Mutating a minibinder against RimP

A phenylalanine at the very end of the target chain was the most distinctive residue of this site, which also took in an exposed strand edge, a helix and several loops. The target was the ribosome assembly cofactor RimP from Mycoplasmopsis felifaucium. Every structure and outcome below was computed from a predicted model of the interface, and none was measured.

Target sequence: MNWKTFLVDKFKEQIKDVKITNEFGAQCLDICVNTTDLSELDKLSVEINSFIDNSGKELNYDVVSIHSPGFDTDLNVDDLANYIDSDLEFKLIKNIDKKDFYIGKLVEVNSNIAKVKWNCKGQFRTVEIPFENIKKVSLYFKF

Starting binder: SREEELRRVLRRIVRESDSVLEIISRMRRALREFGYEDLREIDARIAEFLRVNYLIFVRFPYN

Predicted complex (target, then binder):
């Protein structure tokens, strides 16, 4: 059974990707959808699960995951200039001010340095993160 | 409080993990260590936590 083809044929561009993962003795059908809006994601998750259930096809996975792109999508550091004003999570190689991560808005990229506005105990401050110190960077979604 | 500490642990697991399966594996362990014993209750709490805090919708077909 090719679940990717089956799901993409029904939902078209609403689905960004479907993959099967195997870790820790379990299998996951991992469905990434193209919306970040909570109401649309809730509705789409119900529709996808209903479509699966009504298909009559055997679902042989321990987990089905439906999520937006920001959870499992690493950004390419070379593309950071395209994400000005986006909320991002930066995981660091070396700590800055005793922190190994920062979550905030990317306000500037200059000379391979990302300037991030973040909330420090109710006050917004800016941290400068050199590209070489970025272990991982991804979109961050507030709730 | 004890619940606040659990929430911090669960958020750290999401931050540190590279996959939903790693998240689930580690959260199951954390919830058992916190005192939950029933796997269905544990998985329901994981699903609700991920949905509310991260927009990740997980379903456990065999549970």
């Amino acid at each position: 059974m090719n679940w990717k083809t089956f799901l993409v044929d029904k939902f078209k561009e609403q689905i960004k990707d479907v993959k099967i993962t195997n870790e820790f003795g379990a299998q996951c059908l991992d469905i990434c959808v193209n919306t970040t809006d909570l109401s649309e994601l809730d509705k789409l998750s119900v529709e996808i699960n209903s479509f699966i259930d009504n298909s009559g096809k055997e679902l042989n996975y321990d987990v089905v995951s439906i999520h937006s792109p920001g959870f499992d999508t690493d950004l390419n550091v070379d593309d950071l200039a395209n994400y000005i004003d986006s909320d991002l999570e930066f995981k660091l190689i070396k700590n800055i001010d005793k922190k190994d991560f920062y979550i905030g808005k990317l306000v500037e990229v200059n000379s391979n340095i990302a300037k991030v506005k973040w909330n420090c105990k109710g006050q917004f401050r800016t941290v400068e993160i050199p590209f070489e110190n970025i272990k991982k960077v991804s979109l961050y979604f507030k709730f | 409080s004890r619940e606040e500490e659990l929430r911090r642990v669960l958020r750290r697991i999401v931050r540190e993990s590279d996959s939903v399966l790693e998240i689930i594996s580690r959260m199951r362990r954390a919830l058992r260590e916190f005192g939950y014993e029933d796997l269905r209750e544990i998985d329901a709490r994981i699903a609700e936590f991920l949905r509310v805090n991260y927009l990740i919708f997980v379903r456990f077909p065999y549970n």

The starting binder laid its second helix against target Phe24 and Val63, and paired a short strand with target Val64 and Ile66. The loop leading into that strand reached the terminal phenylalanine, target Phe143. Each mutant was made from and compared with the current lead, initially the starting binder. Residues belong to the binder unless marked as the target's.

1. Val14→Arg + Leu21→Met + Leu55→Ile sent computed binding sharply down. In the current lead, Leu21 on the second helix nestled among target residues including Ala26, Cys28 and Val63. Loop residue Leu55 met target Leu38, Leu41 and Phe143, while Val14 on the first helix only grazed target Phe71. The mutant could not be placed reliably, so the damage could not be traced to one mutation.

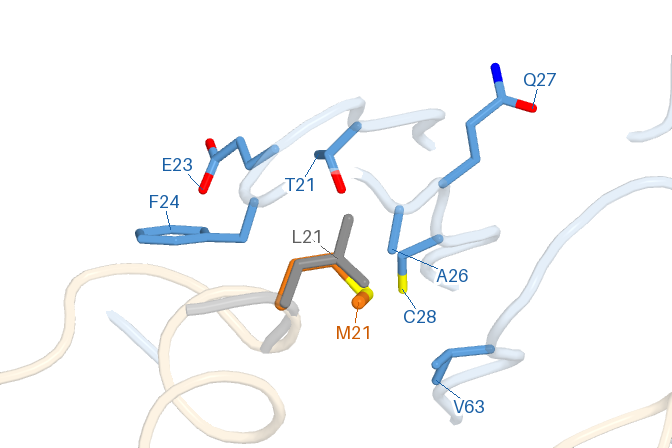
Leu21→Met is shown with the old side chain gray, the new one orange and target residues, including Ala26, Cys28 and Val63, blue. Throughout, dashed lines are the polar contacts of just the one model drawn; the discussion ignores those that don't recur across predictions.

2. Asn53→Asp + Phe57→His was disfavored by the calculation. On the strand, His57 kept the phenylalanine's contacts with target Leu41, Asp42, Ser45 and Ile66 and added a hydrogen bond to target Asp42, which also gained a salt bridge from Arg51. Position 53, on the third helix, just brushed target Phe143 either way. These contacts did not explain the loss.

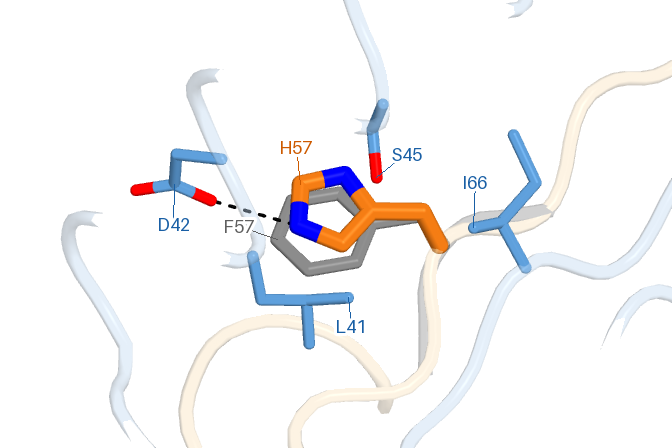
Phe57→His is shown beside target Leu41, Asp42, Ser45 and Ile66.

3. Arg59→Ile + Tyr62→Glu was predicted to destabilize the complex. Strand residue Arg59 had made a hydrogen bond to target Asn49 and a salt bridge to target Asp53. Isoleucine lost both, although the backbone stayed paired with target Val64. In the tail, Glu62 gave up the tyrosine's hold on the target loop from Leu59 to Asp62. Either loss could have mattered, as could Glu22 approaching the like charge of target Glu23.

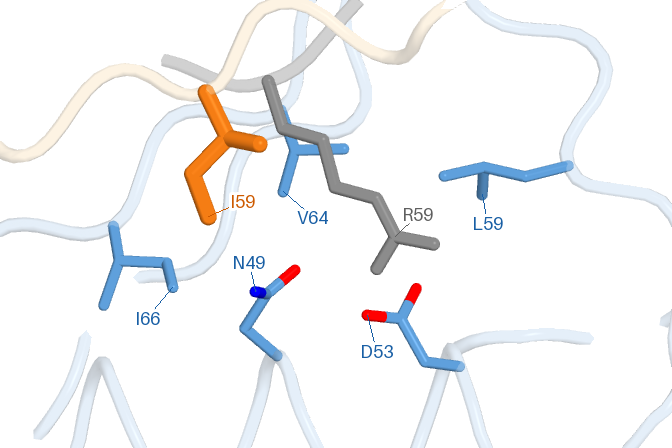
Arg59→Ile is shown with target Asn49, Asp53 and Val64.

4. With Glu22→Leu + Arg59→Tyr, computed binding went down. Leu22 rested on target Phe24 as the glutamate had. Tyr59 hydrogen-bonded to target Ser45 and lay against target Asn49, Val64 and Ile66, but a neutral ring could not replace the salt bridge to target Asp53. That, along with rearranged tail contacts, may have outweighed the new packing.

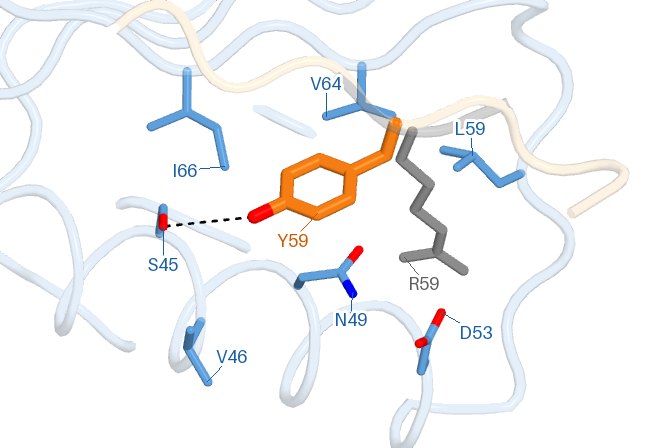
Arg59→Tyr is shown among target Ser45, Asn49, Asp53, Val64 and Ile66.

5. Leu55→Val + Phe60→Tyr was strongly disfavored by the calculation, and no dependable binding arrangement emerged. Valine is shorter than leucine and branches nearer the backbone, so it may have fitted poorly against target Leu38, Leu41 and Phe143. Tyrosine also added a hydroxyl to the strand ring that had covered target Val63, and the two effects could not be separated.

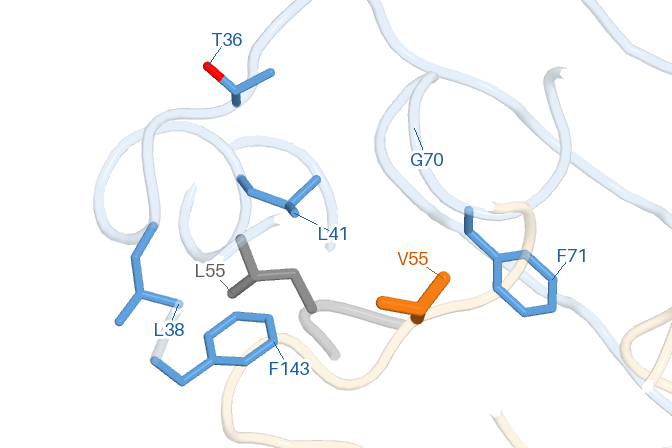
Leu55→Val is overlaid on the earlier design's pose, near target Leu38, Leu41 and Phe143.

6. Leu55→Val + Phe57→Met + Phe60→Glu lowered computed binding steeply. The model was too uncertain to give new contacts. Besides shortening residue 55, this mutant removed both aromatic rings from the strand and put a charge where Phe60 had met target Val63, plausibly stripping away too much hydrophobic contact.

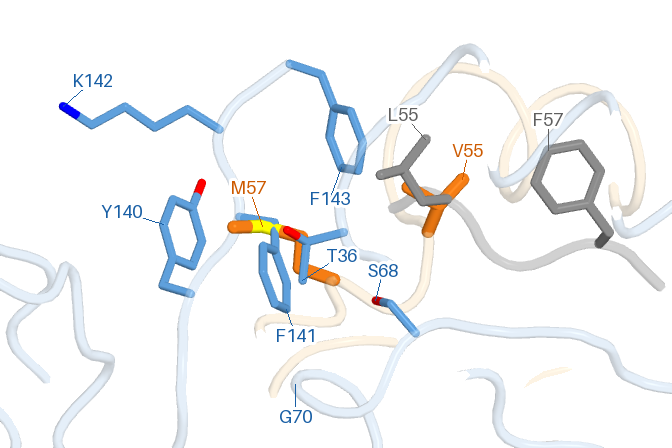
Phe57→Met and Leu55→Val are overlaid on the earlier design's pose, with target Tyr140, Phe141 and Phe143.

7. Leu21→Ser + Leu55→Gly + Pro61→Phe was predicted to destabilize the complex severely. Ser21 traded the leucine's broad packing for a hydrogen bond to target Asp30, and Gly55 made no lasting contact. The binder shifted, with Phe61 lying against target Ser45, Asn49 and Ile66 and bonding to the backbone of target Val64, originally Arg59's partner. Losing two hydrophobic anchors may have let the strand slip out of register.

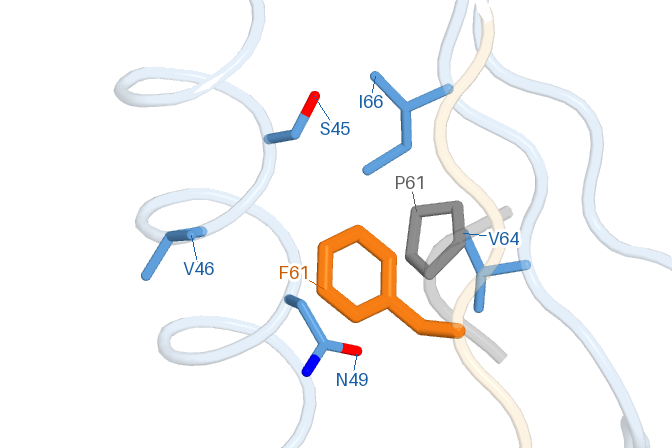
Pro61→Phe is shown with the old binder overlaid on the new pose, beside target Ser45, Asn49, Val64 and Ile66.

8. Arg15→Ser + Glu16→Asp brought computed binding down. On the first helix, Ser15 made hydrogen bonds with target Lys91 and Lys136, and Asp16 turned a glancing contact with target Lys91 into a salt bridge. The arginine's packing against target Phe101 disappeared, but the contacts gave no clear reason for the net loss.

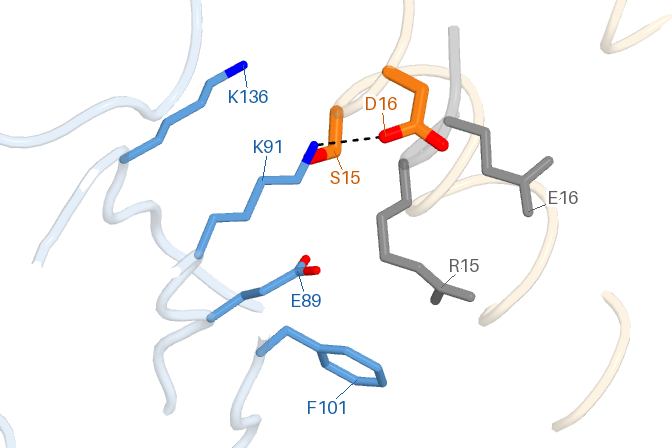
Arg15→Ser and Glu16→Asp are shown with target Glu89, Lys91, Phe101 and Lys136.

9. Glu48→Asp + Phe57→His + Pro61→Leu raised computed binding, and this mutant became the current lead. Pro61 had touched target Leu59 and Val63. Leu61 lay against target Leu59, Tyr61 and Asp62 and formed a backbone hydrogen bond with the last, although Tyr62 lost some packing. Leucine has the backbone NH that proline lacks, so it may have extended the strand pairing. His57 and Arg51 engaged target Asp42 as in the disfavored mutant 2, and position 48 stayed off the interface. That made Leu61 the likeliest contributor, though it was not tested alone.

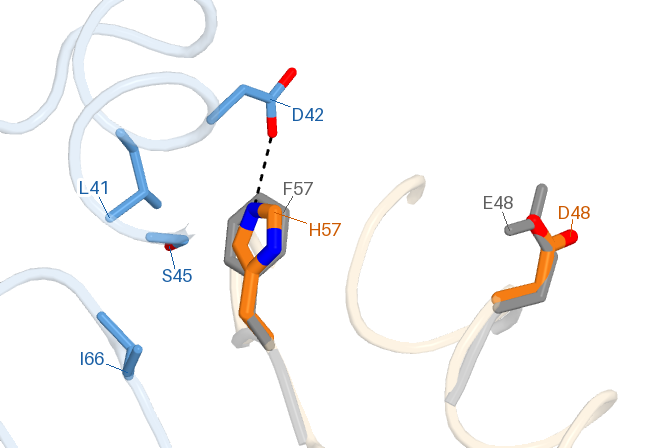
Phe57→His and Glu48→Asp are shown with target Leu41, Asp42, Ser45 and Ile66.

10. Leu21→Lys + His57→Tyr + Arg59→Leu caused a large fall in computed binding, leaving no trustworthy model of the complex. Lysine brought a charge into the leucine's closely packed niche, tyrosine needed more room beside target Asp42, and Leu59 could not pair with target Asp53. Any of these could have contributed.

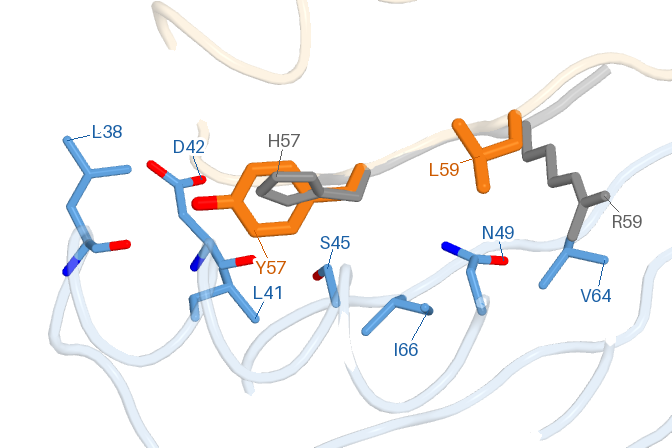
His57→Tyr and Arg59→Leu are overlaid on the earlier design's pose, near target Asp42, Ser45, Asn49 and Ile66.

11. Arg15→Leu + Ile23→Leu left computed binding essentially unchanged and was not carried forward. Leu23, on the second helix, met target Phe71 as isoleucine had. Leu15 lost the arginine's contacts with target Lys91 and Phe101, which suggested that they were dispensable and that losing target Phe101 alone was a poor explanation for mutant 8.

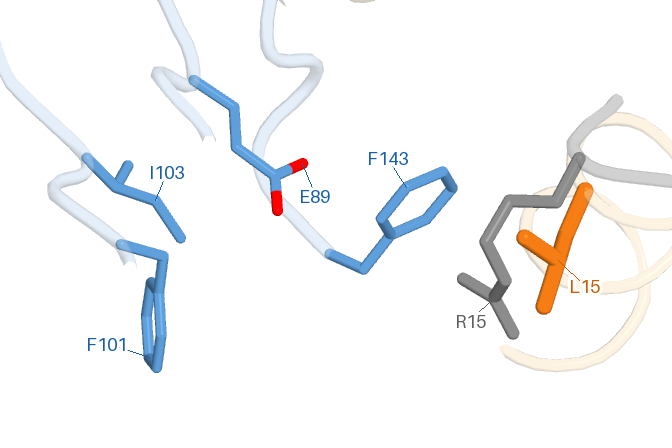
Arg15→Leu is shown with target Glu89, Phe101, Ile103 and Phe143.

12. Asp18→Ser + Leu55→Phe was favored by the calculation, and both mutations joined the current lead. Leu55 had been touching target Leu38, Leu41 and Phe141, whereas Phe55 settled against target Leu38 and Phe143. A larger aromatic side chain plausibly suited this hydrophobic patch, though the loop mutation at 18 may have contributed too. The gain came despite the loss of salt bridges from Asp18 to target Lys91 and from Arg51 to target Asp42.

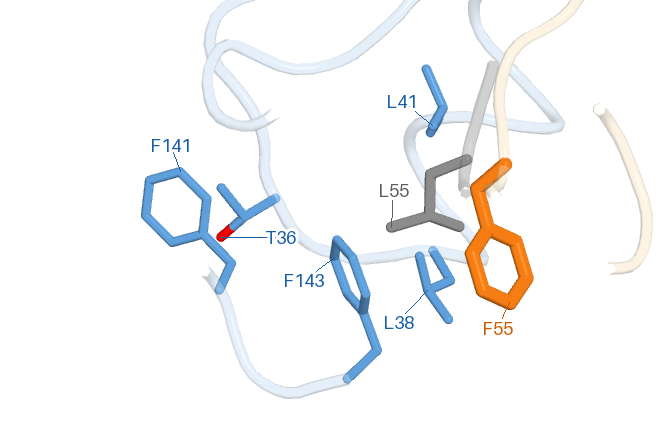
Leu55→Phe is shown among target Leu38, Leu41, Phe141 and Phe143.

13. Ser18→Glu + Ile56→Gln + His57→Thr was predicted to make the complex less stable. Glu18 found no partner, while loop residue Gln56 stayed on target Phe71 and added contacts with target Ser65 and His67. Thr57 held on to target Ser45 and Ile66 but lost the histidine's reach to target Leu41 and Asp42, suggesting that it was too small for the position.

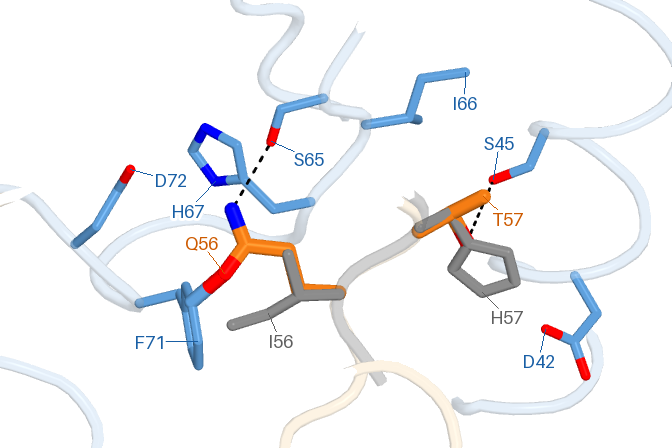
His57→Thr and Ile56→Gln are shown with target Asp42, Ser45, Ser65, Ile66, His67 and Phe71.

14. After Val20→Ala + Ile24→Thr + Arg59→His, computed binding dropped far below that of the current lead. On the second helix, Val20 had skimmed target Cys28 and Ser65, and Ile24 had leaned on target Val63. The mutant's placement was unreliable, but thinning this hydrophobic face while removing the arginine that reached target Asp53 could have weakened helix and strand contacts together.

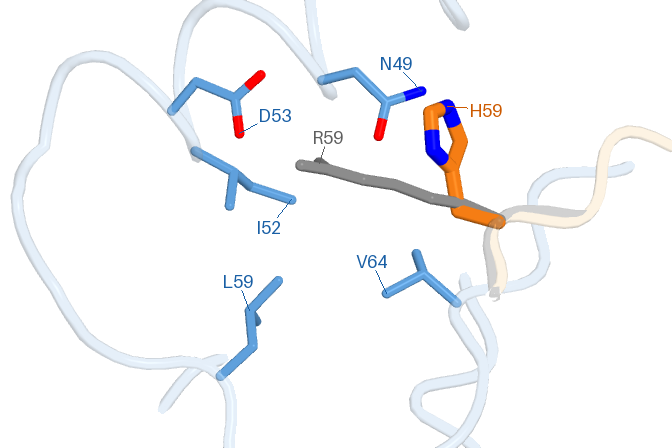
Arg59→His is overlaid on the earlier design's pose, beside target Asn49, Asp53 and Val64.

15. Ser18→Asp + Phe60→Asn + Asn63→Asp was heavily disfavored by the calculation. Asn60 only grazed target Val63, which the phenylalanine had covered, and terminal Asp63 lost the asparagine's hydrogen bonds to the backbone of target Leu59 and Tyr61. Ser25 and Leu61 also lost packing. Asp18, in faint contact with target Lys91, merely restored the starting residue, so the changes at 60 and 63 seemed the likelier causes.

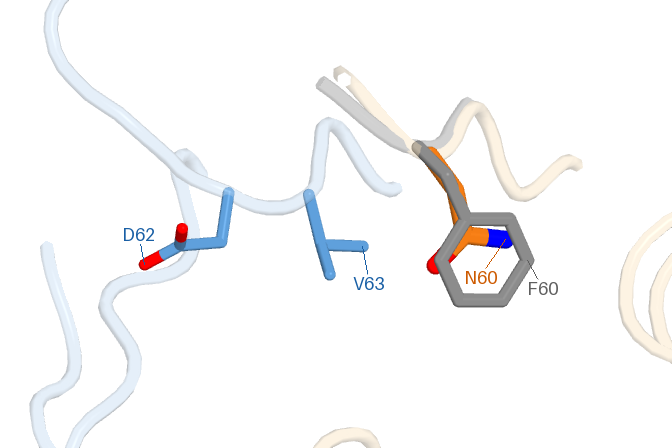
Phe60→Asn is shown next to target Asp62 and Val63.

16. Arg15→Ile + Ile23→Tyr + Leu61→Arg reduced computed binding. Ile15 lay against target Lys91 and Phe101 without the earlier hydrogen bond, and Tyr23 scarcely reached target Phe71 and Lys136. Arg61 kept the backbone pairing with target Asp62 but lost the leucine's contact with target Tyr61. That may have cost more than was gained from its new hydrogen bond to target Leu59 and a salt bridge between Arg12 and target Asp100.

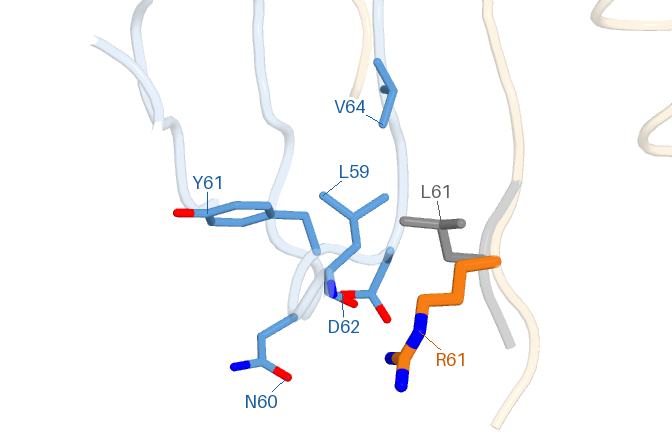
Leu61→Arg is shown with target Leu59, Asn60, Tyr61 and Asp62.

17. Leu21→Lys + Ile23→Val + Arg59→Ser was predicted to destabilize the complex greatly, and the binder had no well-defined position. Ile23 had made no persistent contact in the current lead, so suspicion fell on the other two sites. As in mutant 10, the packed Leu21 and the salt-bridging Arg59 were lost together, leaving their shares unknown.

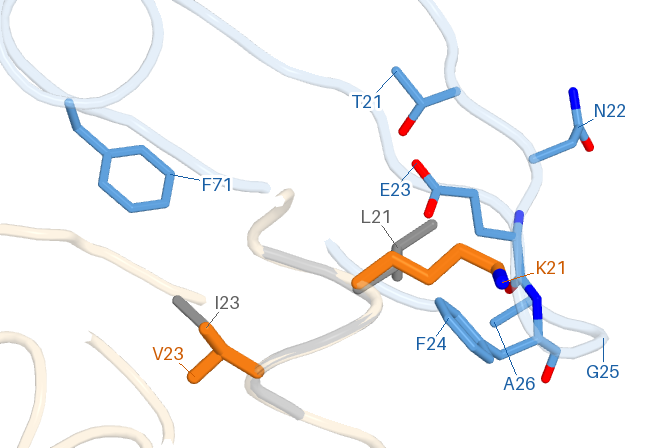
Leu21→Lys and Ile23→Val are overlaid on the earlier design's pose, near target Glu23, Phe24, Ala26 and Phe71.

18. Val14→Tyr + Val20→Tyr + Ser25→Met moved computed binding down. Tyr14 gained a hydrogen bond to the backbone of target Phe71, Tyr20 spread over target Asp30, Ser65, His67 and Asp72, and Met25 stayed on target Phe24. The added contacts did not account for the result, although covering polar target groups with a bulky ring can carry a desolvation cost.

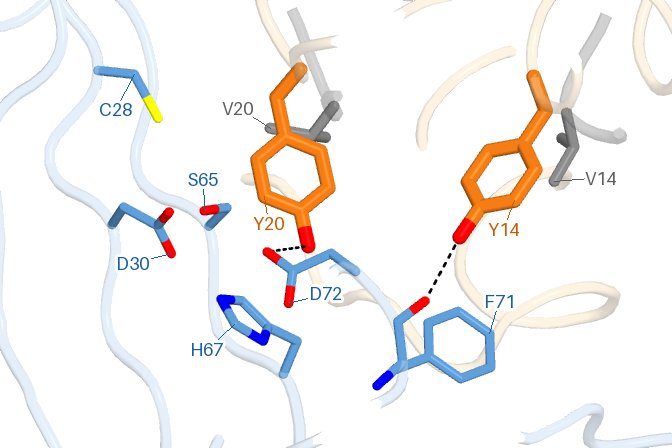
Val20→Tyr and Val14→Tyr are shown with target Asp30, Ser65, His67, Phe71 and Asp72.

The best design overall was mutant 12, carrying Asp18→Ser + Glu48→Asp + Leu55→Phe + Phe57→His + Pro61→Leu. Its computed binding was far above that of the starting binder, and its interface was predicted with confidence.

Final binder: SREEELRRVLRRIVRESSSVLEIISRMRRALREFGYEDLREIDARIADFLRVNYFIHVRFLYN

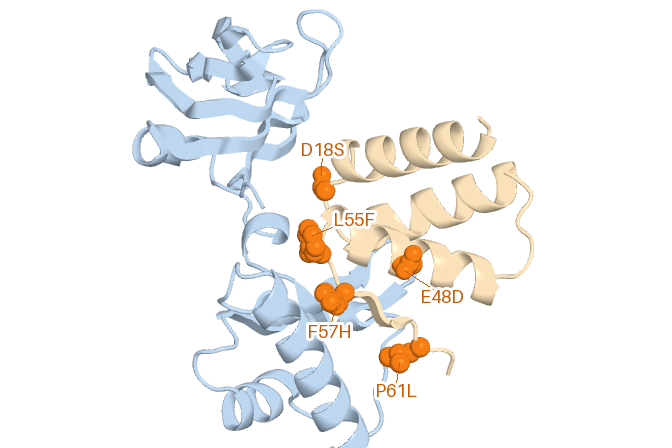
The whole final complex is shown with the target pale blue, the binder pale orange and the side chains that differ from the start as orange spheres.

Taken together, the predictions favored a binder strand paired with the backbone of target Ile66, Val64 and Asp62, with side chains matched to the surface on either side. The best combination had aromatic Phe55 against target Leu38 and Phe143, a ring at 57 that reached target Leu41 and Asp42, and long, positive Arg59 at target Asn49 and Asp53. Histidine was never shown to beat phenylalanine at 57 by itself. Further along, the calculation favored hydrophobic Phe60 over target Val63, Leu61 with both a nonpolar side chain and a free backbone NH, and neutral Asn63 bonding to the target loop. On the second helix, it favored keeping nonpolar Leu21 and Ile24 near target Val63, whereas positions 15 and 23 tolerated leucine.

The predictions argued against charged or small polar residues at 21, smaller or beta-branched residues at 55, polar replacements at 60, and giving up Arg59. Because every mutant combined mutations, these preferences remained inferences from recurring patterns. Extra hydrogen bonds, salt bridges and bulk around the rim were a poor guide, since several mutants gained them while computed binding went down.